User: The target is UPF0235 protein DWH78_15465 from Planctomycetota.

Target sequence: MTLSESWASCVKHLRGSVATLSELSAALLQTPDGVVIRVYVQPKARREQIVGMHGDRLKLAVTEPPDKGKATAAVLRLLAASVNIAPSQTETIRGDISRQKDVLLRGLTVPQVAAAILEVLKIAR

Starting minibinder: SEKEREKRLKKVEAAAEKDGSIYKPIRELEKAAKEEGLSPENDKDFRNMMNLLKQTVAAVAAGLMSLEEAAKILELFVDPEFVEEIIKYLRANQ

A model of the two together, with the target as the first chain:
Amino acid sequence: MTLSESWASCVKHLRGSVATLSELSAALLQTPDGVVIRVYVQPKARREQIVGMHGDRLKLAVTEPPDKGKATAAVLRLLAASVNIAPSQTETIRGDISRQKDVLLRGLTVPQVAAAILEVLKIAR
Amino acid sequence: SEKEREKRLKKVEAAAEKDGSIYKPIRELEKAAKEEGLSPENDKDFRNMMNLLKQTVAAVAAGLMSLEEAAKILELFVDPEFVEEIIKYLRANQ
């Protein structure tokens, strides 16, 4: 009973964060090497930022043009900075379509990535 | 490597199967929530949060996350006293 009462209170208290964490988890897949994050990329933006969810993908804005190499490199740098890993720990697994990419974030777990991205989104508001 | 990745995954699975006690506070929370009509089957946000909670515990058990980091993550969705309860069970199994 005590745990049930506390759980209900926690959910109500963190409802905004709960919805965001729930949505973020849809873009994240745990693998033995790390987390694959599904992103939707907006190139040529005014500034570099994590925007929020776009369907089941995390929408990222980068200032670089849609040139495959430039926008991709910016995406990897933004993700690495956001989850506090080195850029060398990031790798595009699938990025063959212009805006939809799947990126491996090595050495992390889904809860770590979700928490880090939530923090970035809260600061950006 | 592929072999190291497979080894780490198998280690996590074996630990979970061998000693379910680290999940006891989580199972009690899920049971209590179900008695109040909230379950992973009827609420997507609750399901996803329970999964994140279980993944956090599993990550600590596999040595992929420290207790300190786990506590910070858990504070996002449970009260401090339940964070302490979960950490207590994790500490007892390290």
């Amino acid at each position: 009973m005590t745990l049930s009462e506390s759980w209900a209170s926690c959910v109500k208290h963190l409802r905004g964060s709960v919805a965001t964490l729930s949505e973020l988890s849809a873009a994240l897949l745990q693998t033995p090497d790390g987390v694959v994050i599904r992103v939707y990329v907006q190139p040529k933006a005014r500034r570099e930022q994590i925007v929020g969810m776009h369907g089941d993908r995390l929408k990222l804005a980068v200032t670089e043009p849609p040139d495959k190499g430039k926008a991709t490199a910016a995406v990897l740098r933004l993700l690495a900075a956001s989850v506090n890993i080195a850029p060398s720990q990031t790798e595009t697994i699938r990025g063959d379509i212009s805006r939809q990419k799947d990126v491996l974030l090595r050495g992390l777990t889904v809860p770590q990535v979700a928490a880090a991205i939530l923090e970035v989104l809260k600061i950006a508001r | 490597s592929e072999k190291e990745r497979e080894k780490r995954l198998k280690k996590v699975e074996a630990a979970a199967e061998k000693d379910g006690s680290i999940y006891k506070p989580i199972r009690e929370l899920e049971k209590a929530a179900k008695e109040e009509g909230l379950s992973p089957e009827n609420d997507k946000d609750f399901r996803n949060m329970m999964n994140l909670l279980k993944q956090t515990v599993a990550a600590v058990a596999a040595g992929l996350m420290s207790l300190e980091e786990a506590a910070k993550i858990l504070e996002l969705f449970v009260d401090p006293e339940f964070v302490e309860e979960i950490i207590k069970y994790l500490r007892a199994n390290q």

All structures and binding outcomes here are computed predictions, not measurements.

The first round is F46W, at a binder phenylalanine with no steady target contact. What happens?

Advisor: Computed binding goes up, and this becomes the reference, the design that receives the next mutations. Trp46, in binder helix 3, rests against target Leu14, so the larger ring probably reaches nonpolar surface that phenylalanine misses here.

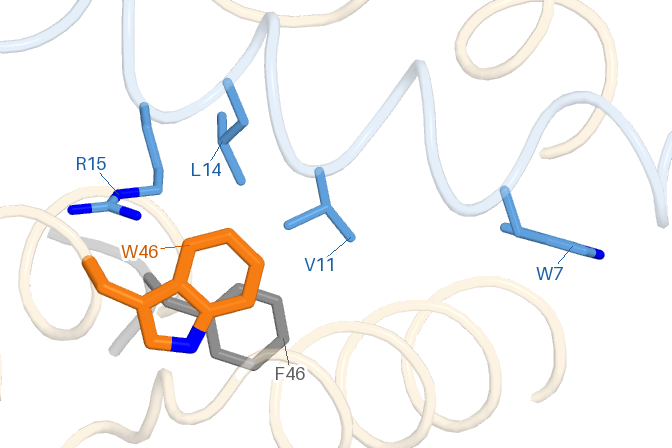
F46W, with the old side chain gray, the new one orange, and target Trp7, Val11 and Leu14 blue. In every panel, a dashed line is a polar contact in that particular model; the text follows the consensus of the predictions, so the two can differ.

User: What about E28R+K44Y+E81D+F82I? Binder Lys44 and Glu81 graze target Ser22 and Met1 respectively, while the other two lack steady contacts.

Advisor: It is inferior by the score and is dropped. Arg28 and Ile82 both reach target Leu3, and Ile82 also meets Cys10. However, binder Asn48 loses its hydrogen bonds to target Ser22, which may outweigh the added packing.

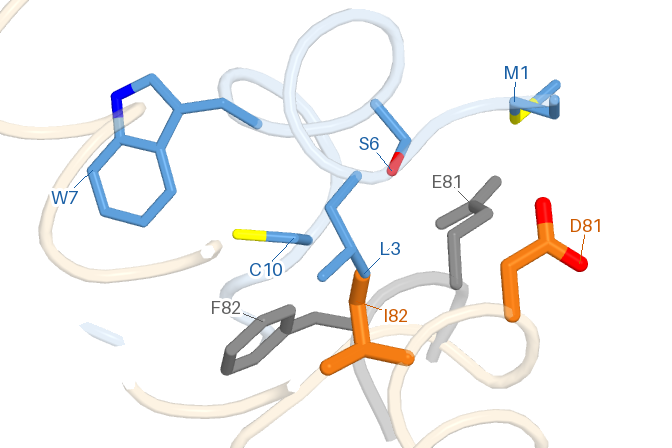
F82I and E81D near target Met1, Leu3 and Cys10.

User: And A33L+K44L+T56L? Binder Ala33 brushes target Val11, Lys44 brushes Ser22, and Thr56 sits against Pro111.

Advisor: Computed binding goes down sharply, so the reference stays. The binder cannot be placed reliably, leaving no contacts to interpret. Crowding by leucine at the small positions 33 or 56 is only a guess.

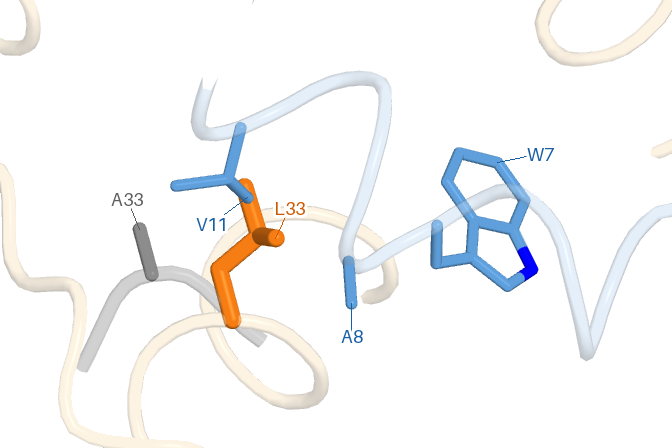
A33L, laid onto the earlier pose, with target Trp7, Ala8 and Val11.

User: Next is E2T+R5E+I73E+F77L. Binder Glu2 has no steady contact and Arg5 grazes target Gln30. Ile73 covers target Pro111, Gln112 and Ala115, and Phe77 covers Leu14 and Leu21.

Advisor: This variant is far inferior by the score and is discarded. No dependable pose emerges. Putting a charge into the largely nonpolar site around binder position 73 is a plausible cause, though it is not isolated.

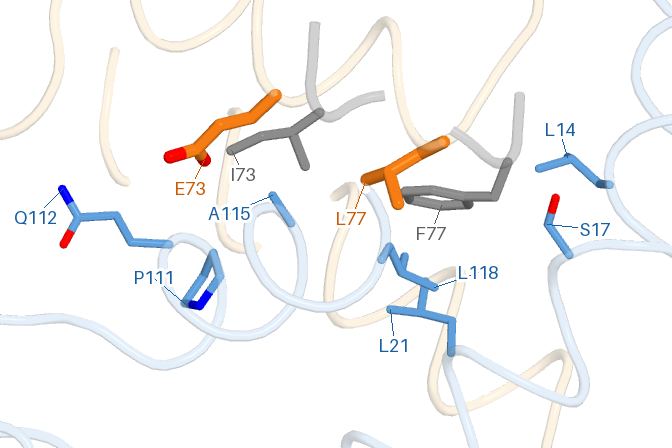
F77L and I73E with target Leu14, Leu21, Pro111 and Ala115.

User: How does E6Y+V78L+D79P+E85K fare? Binder Glu6 has no steady partner, Val78 skims target Leu14, and Glu85 skims Leu3. Asp79 touches target Cys10 and hydrogen-bonds to His13.

Advisor: It is superior by the score, and all four mutations join the reference. Tyr6 lies along target Gln30, Thr31 and Pro32, while binder Glu2 gains a hydrogen bond to the target's Gly107 backbone. Leu78 fits against target Leu14, Pro79 keeps touching Cys10 and His13, and Lys85 has no steady contact. A foothold for helix 1 and fuller loop packing may both contribute.

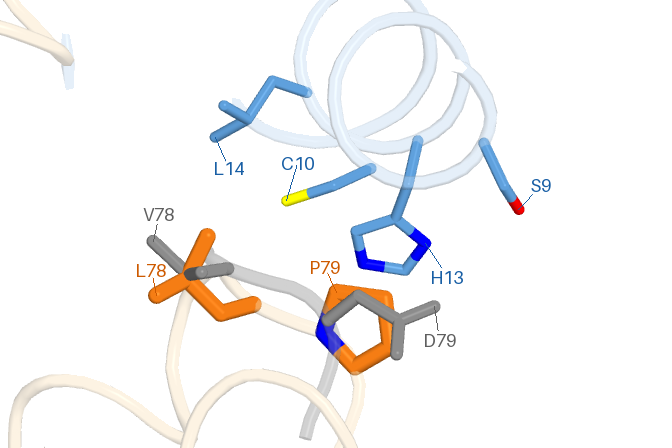
D79P and V78L beside target Cys10, His13 and Leu14.

User: What of R5N+D45R+L52Q+K85M? Binder Arg5 hydrogen-bonds to the target's Gly107 backbone, and Asp45 to Ser22. Leu52 contacts target Leu21 and Pro111, while Lys85 is free.

Advisor: Computed binding goes down a long way, and the reference holds. The binder shifts: Arg45 meets target Ala19 and Leu21, Gln52 bonds to the Gln30 backbone, Met85 meets Trp7, and Asn5 disengages. Replacing several anchoring side chains together probably undermines the original pose.

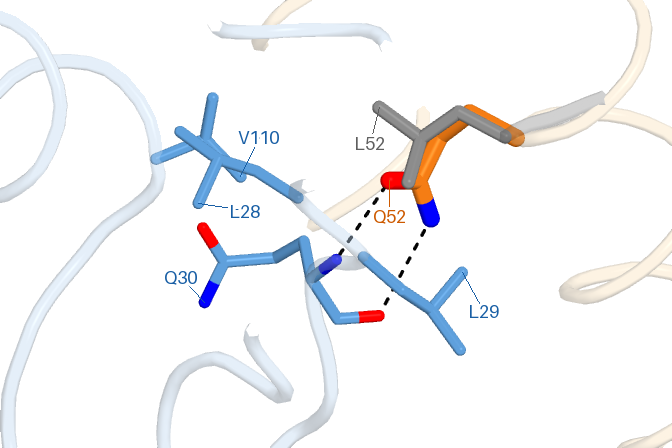
L52Q, with the old binder laid onto the new pose, near target Gln30 and Val110.

User: And N48L alone? Binder Asn48 hydrogen-bonds to both the side chain and backbone of target Ser22.

Advisor: By the score it is far inferior, so Asn48 stays. Leucine still touches target Ser22 but cannot form those bonds, which suggests this spot needs a polar partner. Some helix 1 contacts also disappear.

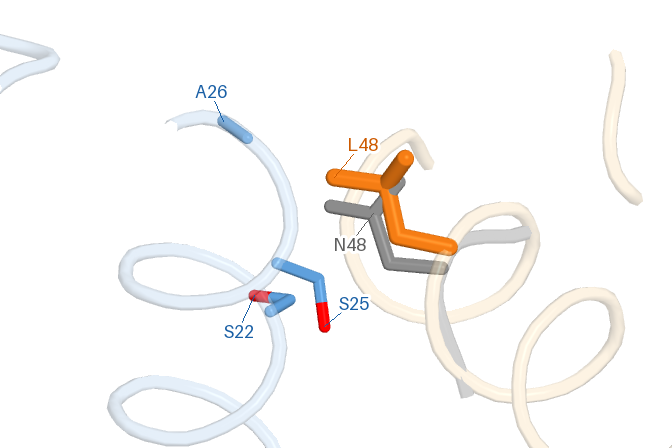
N48L with target Ser22, Ser25 and Ala26.

User: What does R5K do? Binder Arg5 lies against target Gly107 and bonds to its backbone.

Advisor: Computed binding goes down, and arginine is retained. Lys5 has no steady contact, and binder Lys3 loses its salt bridge to target Asp33. Since the charge is unchanged, arginine's reach and hydrogen-bonding geometry probably matter.

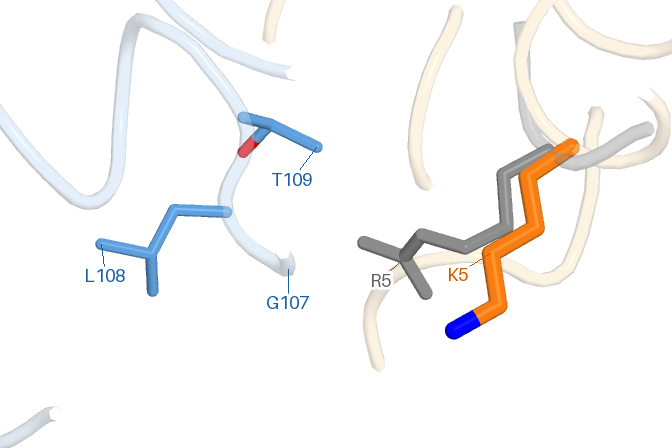
R5K near target Gly107, Leu108 and Thr109.

User: Consider Y6S+W46I+F82I. Binder Tyr6 covers target Gln30 through Pro32, Trp46 meets Val11 and Leu14, and Phe82 meets Ser6, Trp7 and Cys10.

Advisor: The result is far inferior by the score and is set aside. Ser6 bonds to the target's Pro32 backbone but covers less, Ile46 loses contact, and Ile82 retains only target Ser6. Shrinking three aromatic side chains likely gives up too much packing.

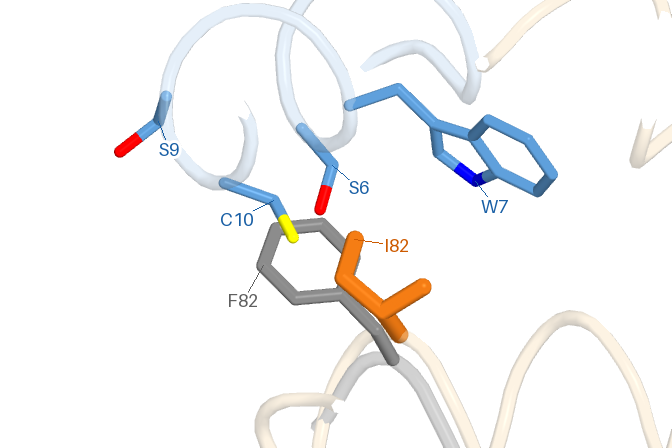
F82I beside target Ser6, Trp7 and Cys10.

User: What about reverting with K85E? Binder Lys85 has no steady target contact.

Advisor: Computed binding is about unchanged, and the reference keeps lysine. Glu85 only grazes target Leu3, so E85K probably contributes little to the earlier gain.

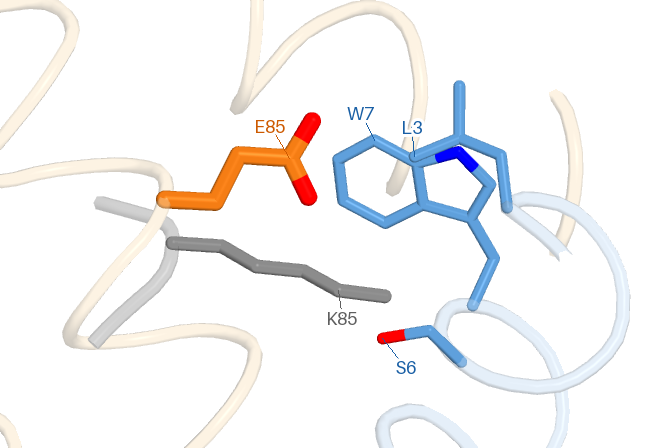
K85E with target Leu3, Ser6 and Trp7.

User: And P25H+E28F+L29V? All three binder residues touch target Trp7, Pro25 only lightly, and Leu29 also meets Cys10.

Advisor: Computed binding goes down, so none is kept. Phe28 lies against target Leu3, while His25 and Val29 have no steady contacts. Weaker packing from helix 2 may be responsible, although helix 1 loses contacts too.

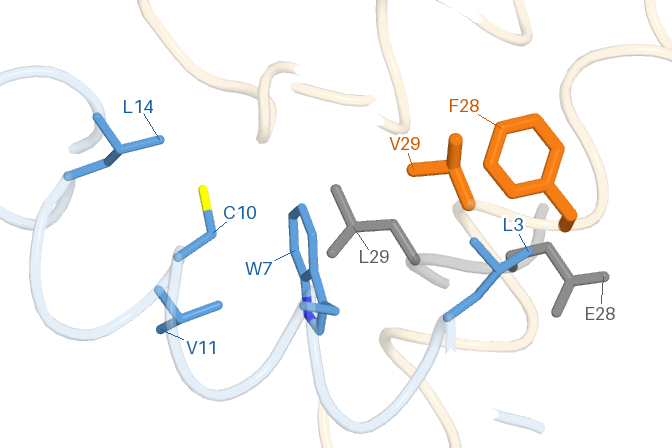
L29V and E28F near target Leu3, Trp7 and Cys10.

User: How about T56S? Binder Thr56 rests on target Pro111.

Advisor: The two are about level by the score, and threonine stays. Serine touches the same proline, so the extra methyl group appears dispensable.

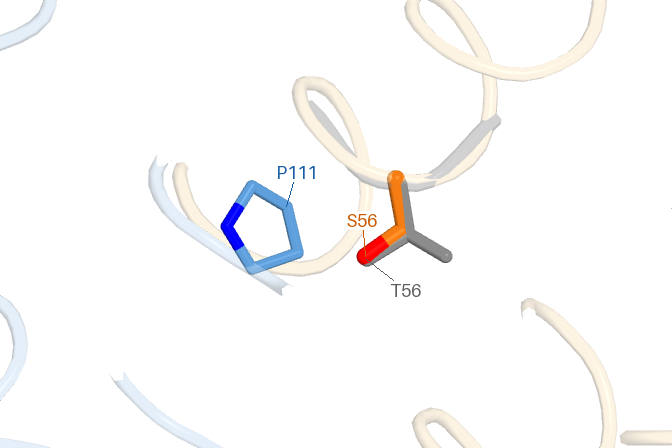
T56S beside target Pro111.

User: This round is E36M+L64H+F77W. Binder Glu36 grazes target Ala8, Leu64 contacts Thr109, and Phe77 contacts Leu14 and Leu21.

Advisor: It is inferior by the score, leaving the reference in place. Met36 reaches target Ala8, Val11 and Lys12, and Trp77 adds Val18 and a backbone hydrogen bond to His13. But His64 only skims target Gln112, and helix 1 loses polar contacts. Those losses may outweigh the gains.

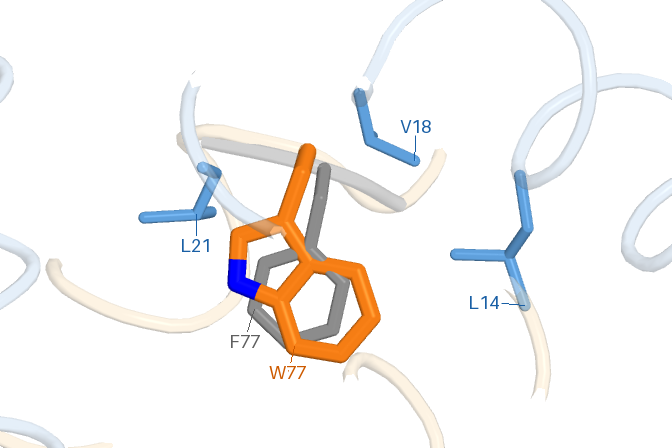
F77W with target Leu14, Val18 and Leu21.

User: What about E2I+L64I+L78F+F82I? Binder Glu2 touches target Asp33, Gly34 and Arg106 and bonds to the Gly107 backbone. Leu64 meets target Thr109, Leu78 meets Leu14, and Phe82 meets Ser6, Trp7 and Cys10.

Advisor: Computed binding goes down, and the set is dropped. Ile2 touches target Asp33 and Gly107 without the hydrogen bond, Ile64 hardly reaches Thr109, Phe78 keeps Leu14, and Ile82 loses Ser6. Binder Arg5 also releases target Gly107, so a looser helix 1 is one possible cause.

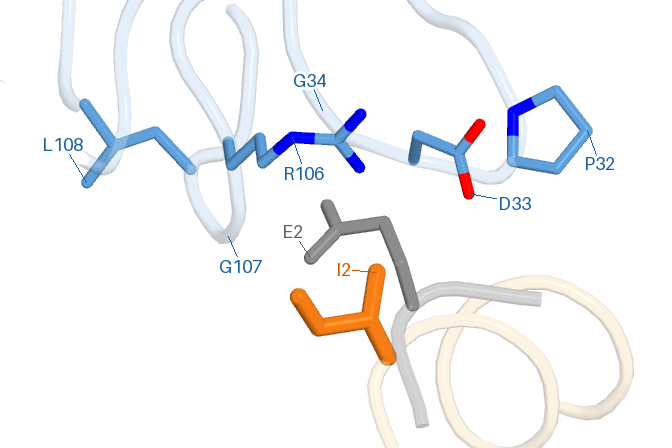
E2I near target Asp33, Gly34, Arg106 and Gly107.

User: And E28D+E36Q+W46F? Binder Glu28 lies against target Trp7, Glu36 grazes Ala8, and Trp46 covers Val11 and Leu14.

Advisor: Computed binding goes up, making this the reference. Asp28 has no steady contact and Gln36 brushes target Ser4. Target Trp7 trades binder Leu29 and Ala32 for Leu38, Phe46 and Met49. The smaller ring may suit this rearranged hydrophobic cluster, whereas tryptophan suits the earlier setting, but no single mutation can take the credit.

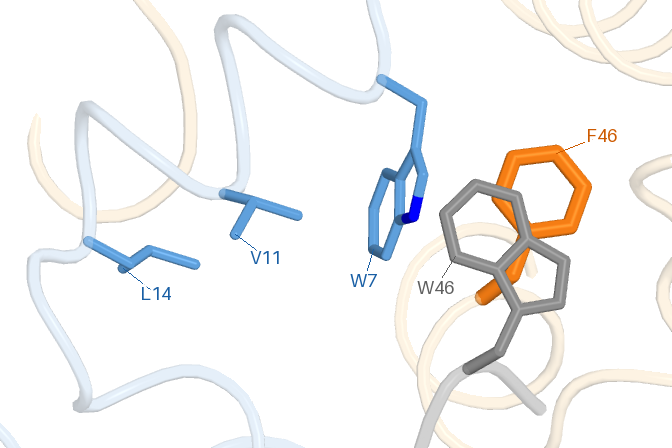
W46F with target Trp7, Val11 and Leu14.

User: What happens with L64N? Binder Leu64, in a loop, leans on target Thr109.

Advisor: The variant is far inferior by the score, so leucine remains. Asn64 has no steady contact. The polar amide probably cannot replace leucine's nonpolar packing against the threonine.

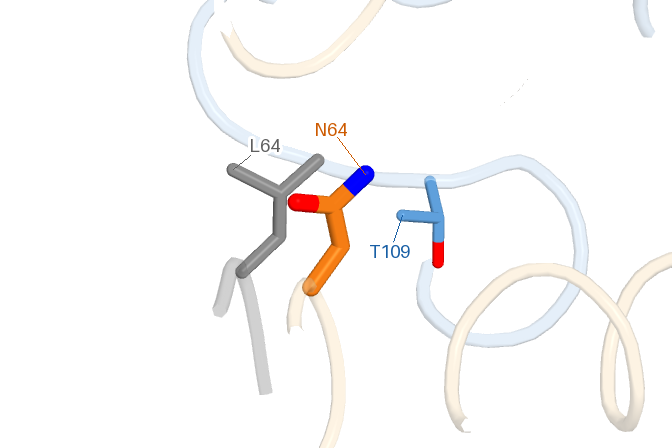
L64N beside target Thr109.

User: And M65D+L76G+F82I? Binder Met65 touches target Gln112, Leu76 touches Ala115 and Glu119, and Phe82 now has no steady contact.

Advisor: Computed binding goes down steeply, and the reference stands. The pose moves, with Ile82 meeting target Trp7, Cys10 and Leu14, while Asp65 and Gly76 make only glancing contacts. Lost packing is a likely cause, and glycine may also destabilize helix 4.

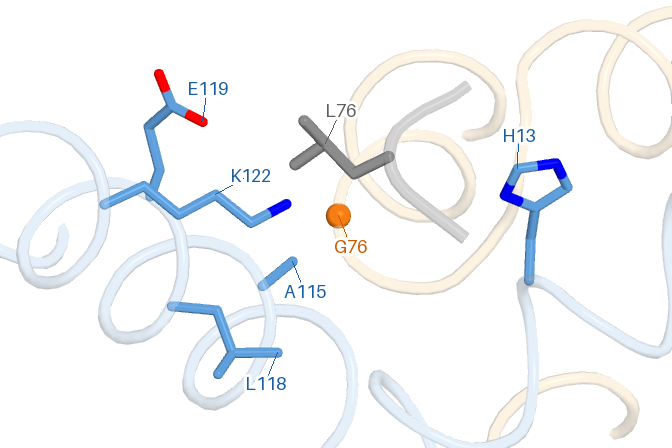
L76G near target Ala115, Leu118, Glu119 and Lys122.

User: Which design is best overall?

Advisor: The current reference, which is far superior to the start by the score and has a confidently predicted interface. It carries E6Y+E28D+E36Q+V78L+D79P+E85K, with position 46 back to phenylalanine.

Final sequence: SEKERYKRLKKVEAAAEKDGSIYKPIRDLEKAAKEQGLSPENDKDFRNMMNLLKQTVAAVAAGLMSLEEAAKILELFLPPEFVEKIIKYLRANQ

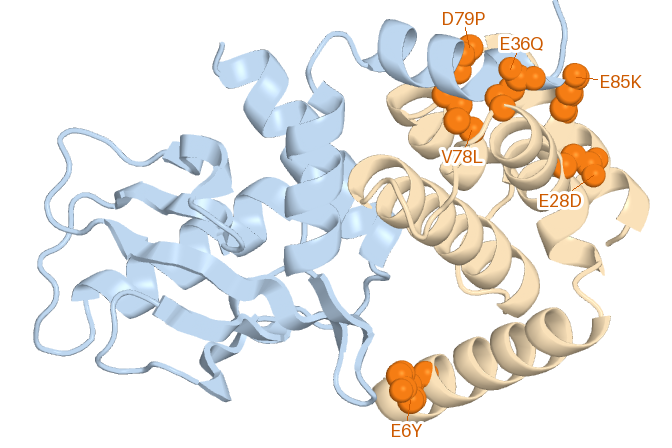
The final complex, with the target pale blue, the binder pale orange, and side chains that differ from the start as orange spheres.

User: What does this target want from a binder?

Advisor: The predictions favor broad nonpolar packing held by specific hydrogen bonds. Single mutations give the clearest support to three binder positions: an amide at 48 for target Ser22, arginine at 5 for the Gly107 backbone, and leucine at 64 for Thr109.

Modelled contacts and combined mutations suggest the rest. Hydrophobic binder residues at 52, 73, 76 and 77 cover target Leu21 and the helix from Pro111 to Glu119. An aromatic residue at 46 meets target Trp7 or Leu14, with the preferred ring depending on its surroundings. Binder Glu2 and Tyr6 extend the interface to the target's Gln30 to Gly34 stretch, while binder Leu78 and Pro79 sit by target His13. Binder position 56 tolerates serine, and 85 accepts either charge.

The predictions disfavor leucine at 48, lysine at 5 and asparagine at 64. Less certainly, they argue against putting polar residues or glycine into the hydrophobic face, and against gaining new contacts at the expense of established hydrogen bonds.